Scientist: The target is a NIPSNAP domain-containing protein from Chloroflexota. Its site combines a long loop, an adjoining helix and a patch of strand.

Target: MFLIRRSFKIQQGKAREAAEIITQIGRGYESLDQRRPVRVYLSGTTVPGPADTVYMEWTEEALMSAYREGNEAPDWLLDLFGKLEKIQISTEIEFFEMYSGQ

Starting minibinder, 91 residues: QTYRYALGRKYLFKEGQKIYKELKKIVDVSETRLFRAMHIVFQKYKDKIFDEVMEKTEGIEDDKEIEKIIKKIIKKYGEIMFKEILEKLLQ

Backbone model:
Amino acid sequence: MFLIRRSFKIQQGKAREAAEIITQIGRGYESLDQRRPVRVYLSGTTVPGPADTVYMEWTEEALMSAYREGNEAPDWLLDLFGKLEKIQISTEIEFFEMYSGQ
Amino acid sequence: QTYRYALGRKYLFKEGQKIYKELKKIVDVSETRLFRAMHIVFQKYKDKIFDEVMEKTEGIEDDKEIEKIIKKIIKKYGEIMFKEILEKLLQ
């Protein structure tokens, strides 16, 4: 089991606007059956953490290319990414193998 | 602006699927190796691709011309990325 975390650095004061768009993107991927349930987090506003930062997390049983056969990028999803990029400074993605102790 | 980003993502996604499909035909590698190689190379070029898209479509009003420019940029980087991904998979 793997945890995938995408982090977004957002223009100052726009983190909640970005979180709304990122949530719509996450629901979009869920509706396309291309991601397991997505969770969205904000940090650096009401809790300690990096300022103006939004996180999107989900889990997968295997790490597979987003470009694999059967995946799609419909225009409505691409438009959401376009809206996000107006207020996004940068984005990074991290991959974690979930540790299972004995 | 939103239109240009969305169109660039559309063609980059299509190019990525073309690259994935072609690589699967010519190398016998695990999905994990293919994922890692494609991830590394696409991350390397992603910002350069979108910077060039925005730069070369600046001031152009004709949607068909904008689309043509974006397709050309994506095809150029697709060829570069395909070569680099293949090189990583053969090592």

How are the variants judged?

Colleague: All structures and binding effects here are computed, not measured. Each variant is made from the running best, initially the starting design, and compared with it.

Scientist: Were the binder to carry Y20T and K46Y, how would it fare?

Colleague: Likely worse. Binder Tyr20, on helix 1, rests against target Ser65, Tyr67 and Arg68, while threonine only grazes the first two. K46Y removes a positive charge near target Arg6 but makes no lasting contact. Losing the ring's coverage of the loop probably outweighs that relief.

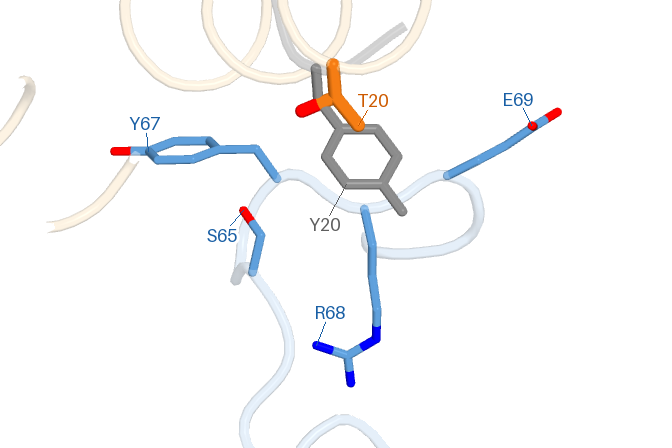
Y20T beside target Ser65, Tyr67 and Arg68, with the old side chain gray, the new one orange and target residues blue. Only one of the repeated predictions is pictured each time, with dashes for its possible hydrogen bonds; the text goes by what most predictions agree on, which may be fewer bonds.

Scientist: Do L12I, Y20L and E31M make a better binder?

Colleague: No, a far worse one is predicted. Binder Leu12 skims target Tyr67, Tyr20 covers the loop, and Glu31 meets target Met64. The variant has no reliable placement, so its contacts cannot single out a cause.

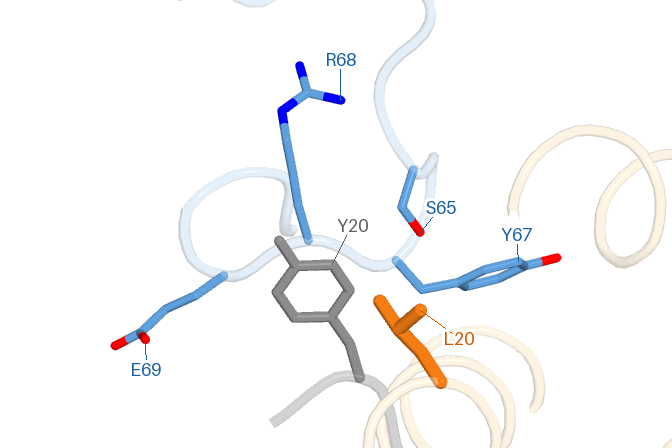
Y20L beside target Ser65, Tyr67 and Arg68.

Scientist: Give me a call on M38Y, F42K and K46E: keep, cut, or indifferent?

Colleague: Cut; predicted binding worsens greatly, and the docking becomes uncertain. Binder Met38 and Phe42, on helix 2, both lie against target Tyr67. A bulkier ring and a charge may spoil that nonpolar seat, masking any benefit of an acid near target Arg6.

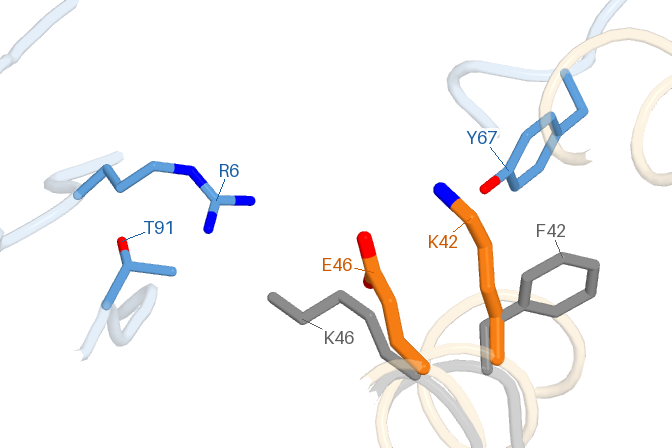
K46E and F42K laid onto the earlier design's pose, with target Arg6, Tyr67 and Thr91.

Scientist: Are F13Y, Q17F and F42Y expected to increase affinity?

Colleague: No; a large decrease is expected, with no dependable bound arrangement. Binder Phe13 nestles against target Tyr67 and Asn71 through Ala73, while binder Gln17 hydrogen-bonds to that asparagine's backbone. Phenylalanine cannot supply this bond, and hydroxyls at 13 and 42 might crowd the loop.

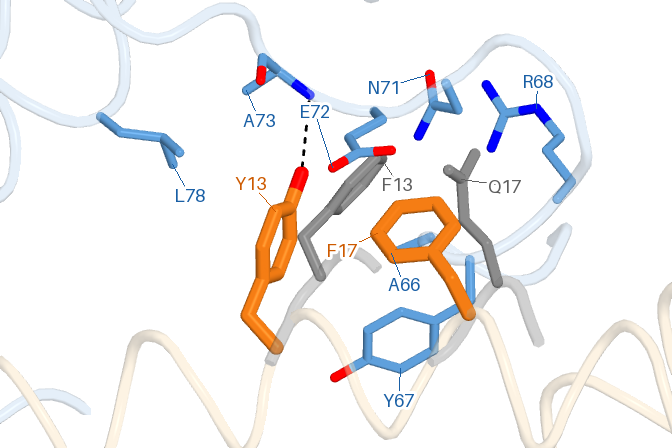
F13Y and Q17F near target Tyr67, Asn71, Glu72 and Ala73.

Scientist: How would R33A, F50Y and I85T fare against the running best?

Colleague: Likely better, and all three carry forward. Binder positions 33 and 50 on helix 2, and 85 on helix 3, make no persistent target contact before or after, so the contacts leave this gain unexplained.

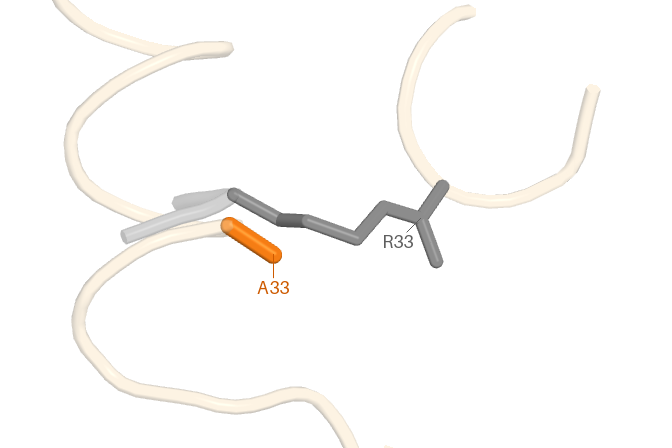
R33A, with no target residue close enough to draw.

Scientist: Do Q1N, K46F and K88L improve the binder?

Colleague: No, it is predicted to be worse. Binder position 1 still grazes target Glu85, and position 88 stays off the interface. Phe46 sheds the charge near target Arg6 but only brushes target Tyr67. The contacts offer no clear cause.

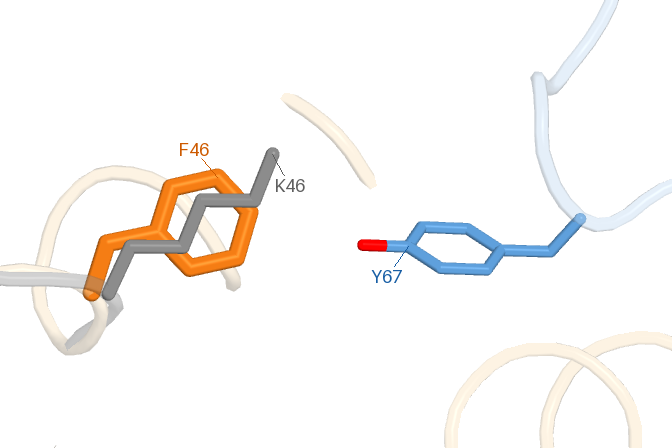
K46F beside target Tyr67.

Scientist: Keep, cut, or indifferent on R9K, L12I and F35Q?

Colleague: Cut; modelled binding falls sharply, leaving no trustworthy placement. Binder Arg9 leans on target Phe81, and binder Phe35 sits among target Leu63, Met64, Ser65 and Phe95. Polar glutamine plausibly suits that largely hydrophobic patch poorly, though its effect is not isolated.

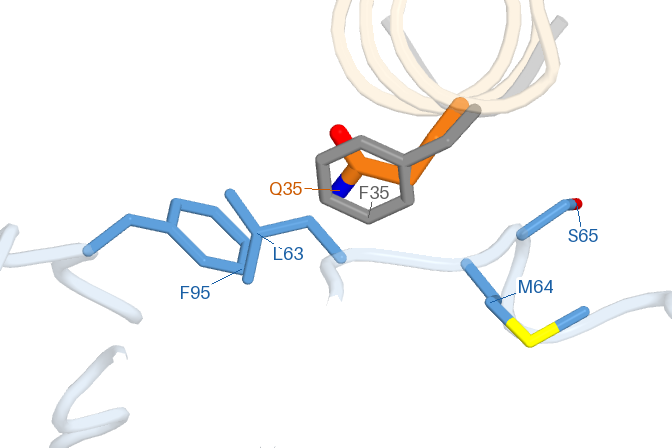
F35Q among target Leu63, Met64, Ser65 and Phe95.

Scientist: Should affinity rise with Q1N, G16A and A33R?

Colleague: No; a decrease is expected. Yet binder Ala16 presses on target Tyr67, which glycine hardly reaches. Binder Glu31 and Lys46 also gain hydrogen bonds, to the target's Ser65 backbone and Tyr67 respectively. Asn1 loses a faint contact, and the restored Arg33 makes no steady one. Added contacts do not guarantee a better prediction.

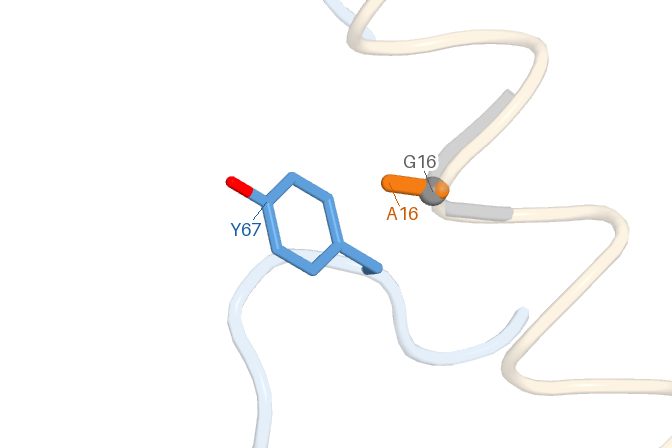
G16A beside target Tyr67.

Scientist: Were it to carry Q1N, Y5E and H39F, how would it compare?

Colleague: Likely far worse, with its position on the target unresolved. Binder Tyr5 lies against target Phe81 and Glu85, and binder His39 against target Phe95. Glutamate at 5 gives up a ring and may repel Glu85, although the other substitutions could contribute.

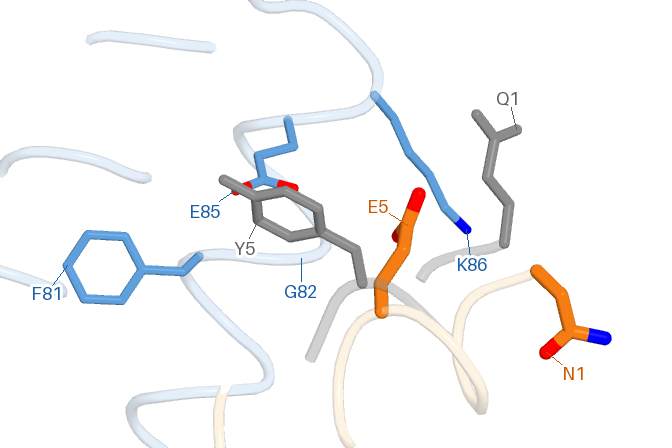
Y5E and Q1N near target Phe81, Gly82, Glu85 and Lys86.

Scientist: Do R9M, F13Y and F35V make it a better binder?

Colleague: No, a much worse one in the prediction, without a convincing complex. The original side chains meet the target's helix, loop and strand. Valine may be too short to bridge target Leu63 and Phe95, and binder position 13 again acquires a possibly awkward hydroxyl.

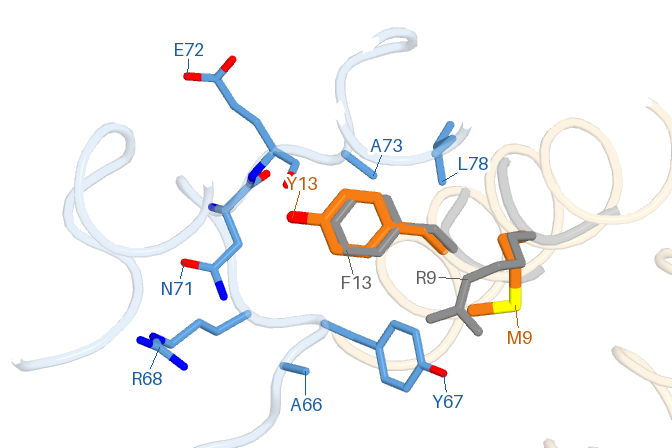
F13Y and R9M laid onto the earlier design's pose, with target Tyr67, Asn71, Ala73 and Leu78.

Scientist: What is your call on R9Y and E31S?

Colleague: Cut; computed binding worsens greatly, and no clear binding mode emerges. Binder Arg9 and Glu31 reach target Phe81 and Met64 respectively with long, flexible side chains. A rigid ring might fit badly, or serine might fall short.

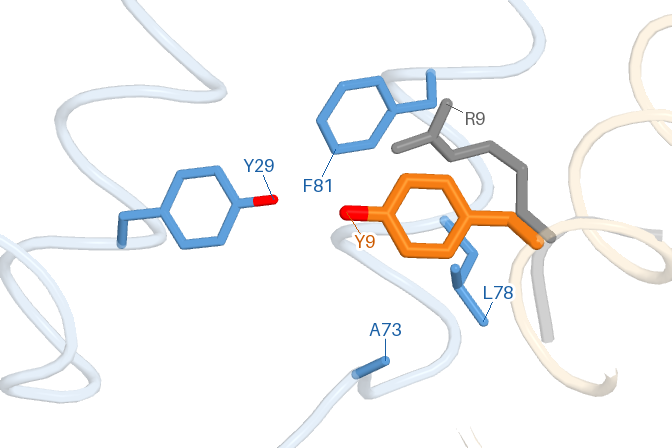
R9Y laid onto the earlier design's pose, with target Tyr29, Ala73, Leu78 and Phe81.

Scientist: Are R9K, F13V and Q43I expected to raise affinity?

Colleague: No; a steep drop is expected, and the new contacts cannot be trusted. Binder Gln43 only skims target Ile93, whereas binder Phe13 spreads across the loop. Shrinking that ring to valine is a reasonable suspect, though R9K also alters the partner of target Phe81.

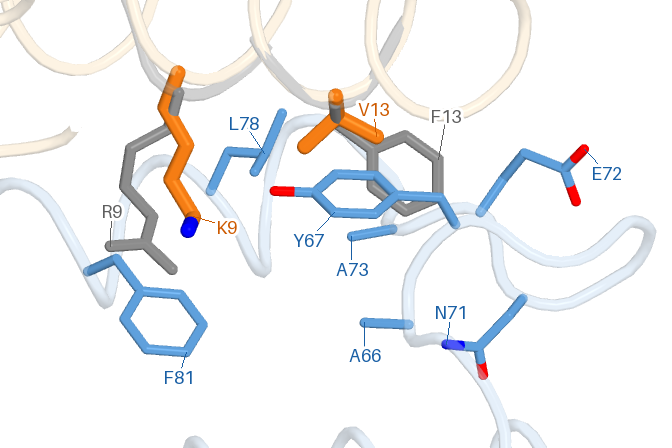
F13V and R9K near target Tyr67, Ala73, Leu78 and Phe81.

Scientist: How would the binder fare with R9L and I40E?

Colleague: Likely better, and this becomes the running best. Binder Leu9 retains arginine's contact with target Phe81 and adds target Leu78, suggesting that a branched hydrophobic side chain suits this helix face. Position 40 stays off the interface, while binder Tyr50 now touches and hydrogen-bonds to target Glu85. Neither substitution is assessed alone.

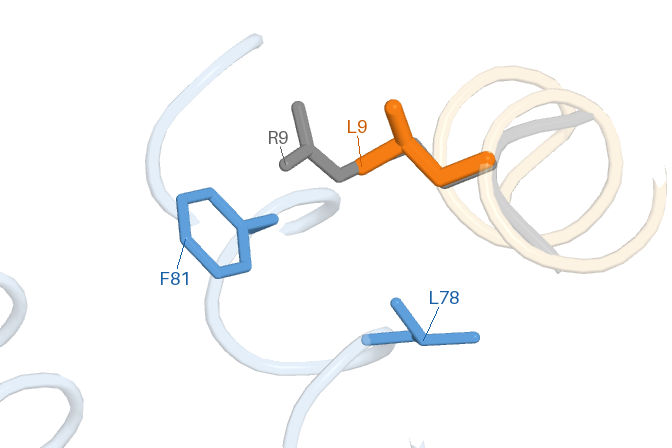
R9L beside target Leu78 and Phe81.

Scientist: Do L9Y, Y20H and H39F give a better binder?

Colleague: No, a far worse one is predicted. Binder Tyr9 loses target Leu78, and His20 loses target Ser65, although Phe39 adds target Ile93. Binder Tyr5 also leaves target Phe81, Lys10 loses its salt bridge to target Asp75, and Tyr50 its hydrogen bond. The grip on the target's helix appears to loosen.

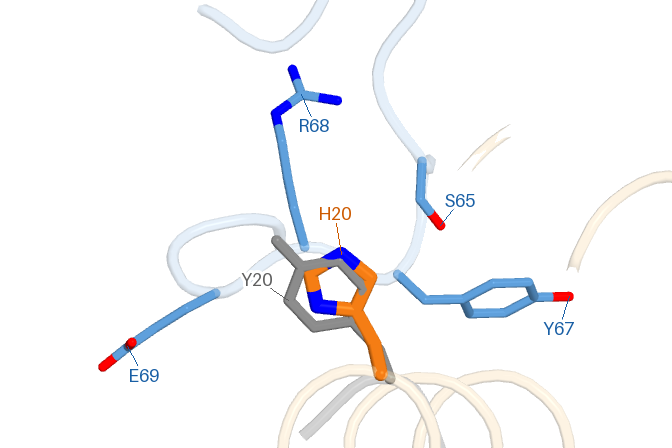
Y20H beside target Ser65, Tyr67 and Arg68.

Scientist: G16W, Q17M and F35M: keep, cut, or indifferent?

Colleague: Cut; predicted binding is much poorer and the placement doubtful. Binder Gly16 lies just within reach of target Tyr67, so tryptophan may not fit. Methionine cannot reproduce binder Gln17's hydrogen bonds to the backbone of target Arg68 and Asn71, or the flat face of binder Phe35.

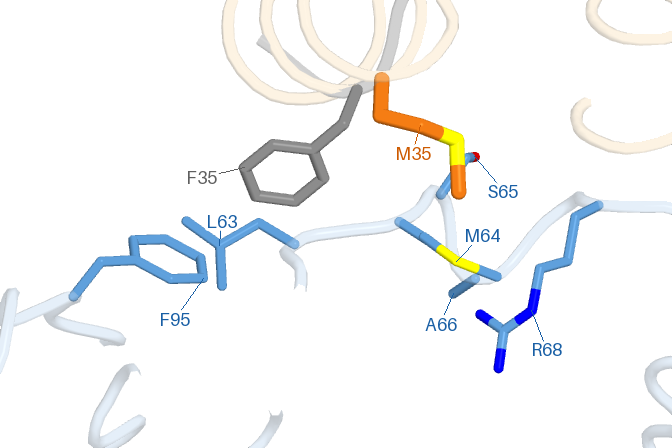
F35M laid onto the earlier design's pose, with target Leu63, Met64, Ser65 and Phe95.

Scientist: Is higher affinity expected from Q1N, L12D and I26L?

Colleague: No; a large decrease is expected. Binder Asp12 hydrogen-bonds to target Tyr67, which leucine merely brushes, but binder Tyr50 loses its close packing with target Glu85. Positions 1 and 26 make no stable contact. Partly burying a charge may cost more than the new bond returns.

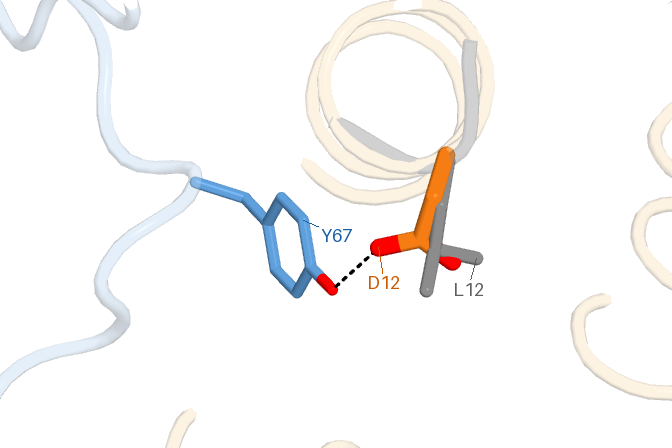
L12D beside target Tyr67.

Scientist: Which design is best overall?

Colleague: The one carrying R9L, R33A, I40E, F50Y and I85T. It is predicted to bind far better than the start, with a confidently modelled interface.

Final design: QTYRYALGLKYLFKEGQKIYKELKKIVDVSETALFRAMHEVFQKYKDKIYDEVMEKTEGIEDDKEIEKIIKKIIKKYGEIMFKETLEKLLQ

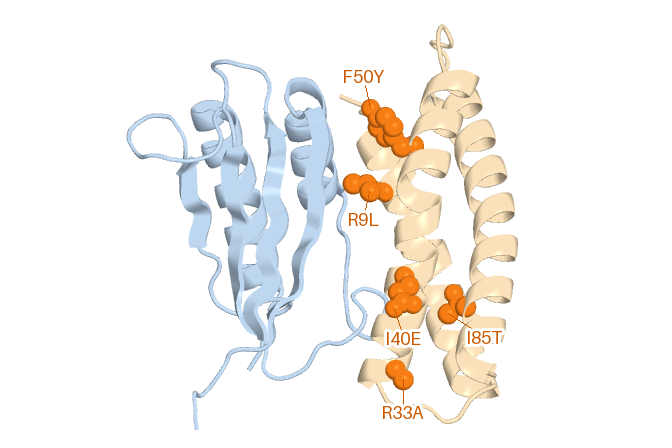
The final complex, with the target pale blue, the binder pale orange and side chains that differ from the start as orange spheres.

Scientist: What does this target want from a binder?

Colleague: Around target Tyr67 and its loop, the predictions favor the binder's aromatic Phe13, Tyr20 and Phe42, nonpolar Met38, and the backbone-binding amide of Gln17. Binder Phe35, flanked by Glu31 and His39, covers the patch around target Met64 and Phe95. Along the target's helix, they favor leucine at binder position 9, Lys10 opposite target Asp75, and Tyr5 and Tyr50 beside target Glu85.

They disfavor variants that shrink those rings or make them more polar, remove the amide, or bring charge to binder positions 12 or 42. Because the substitutions come in groups, each preference remains an inference.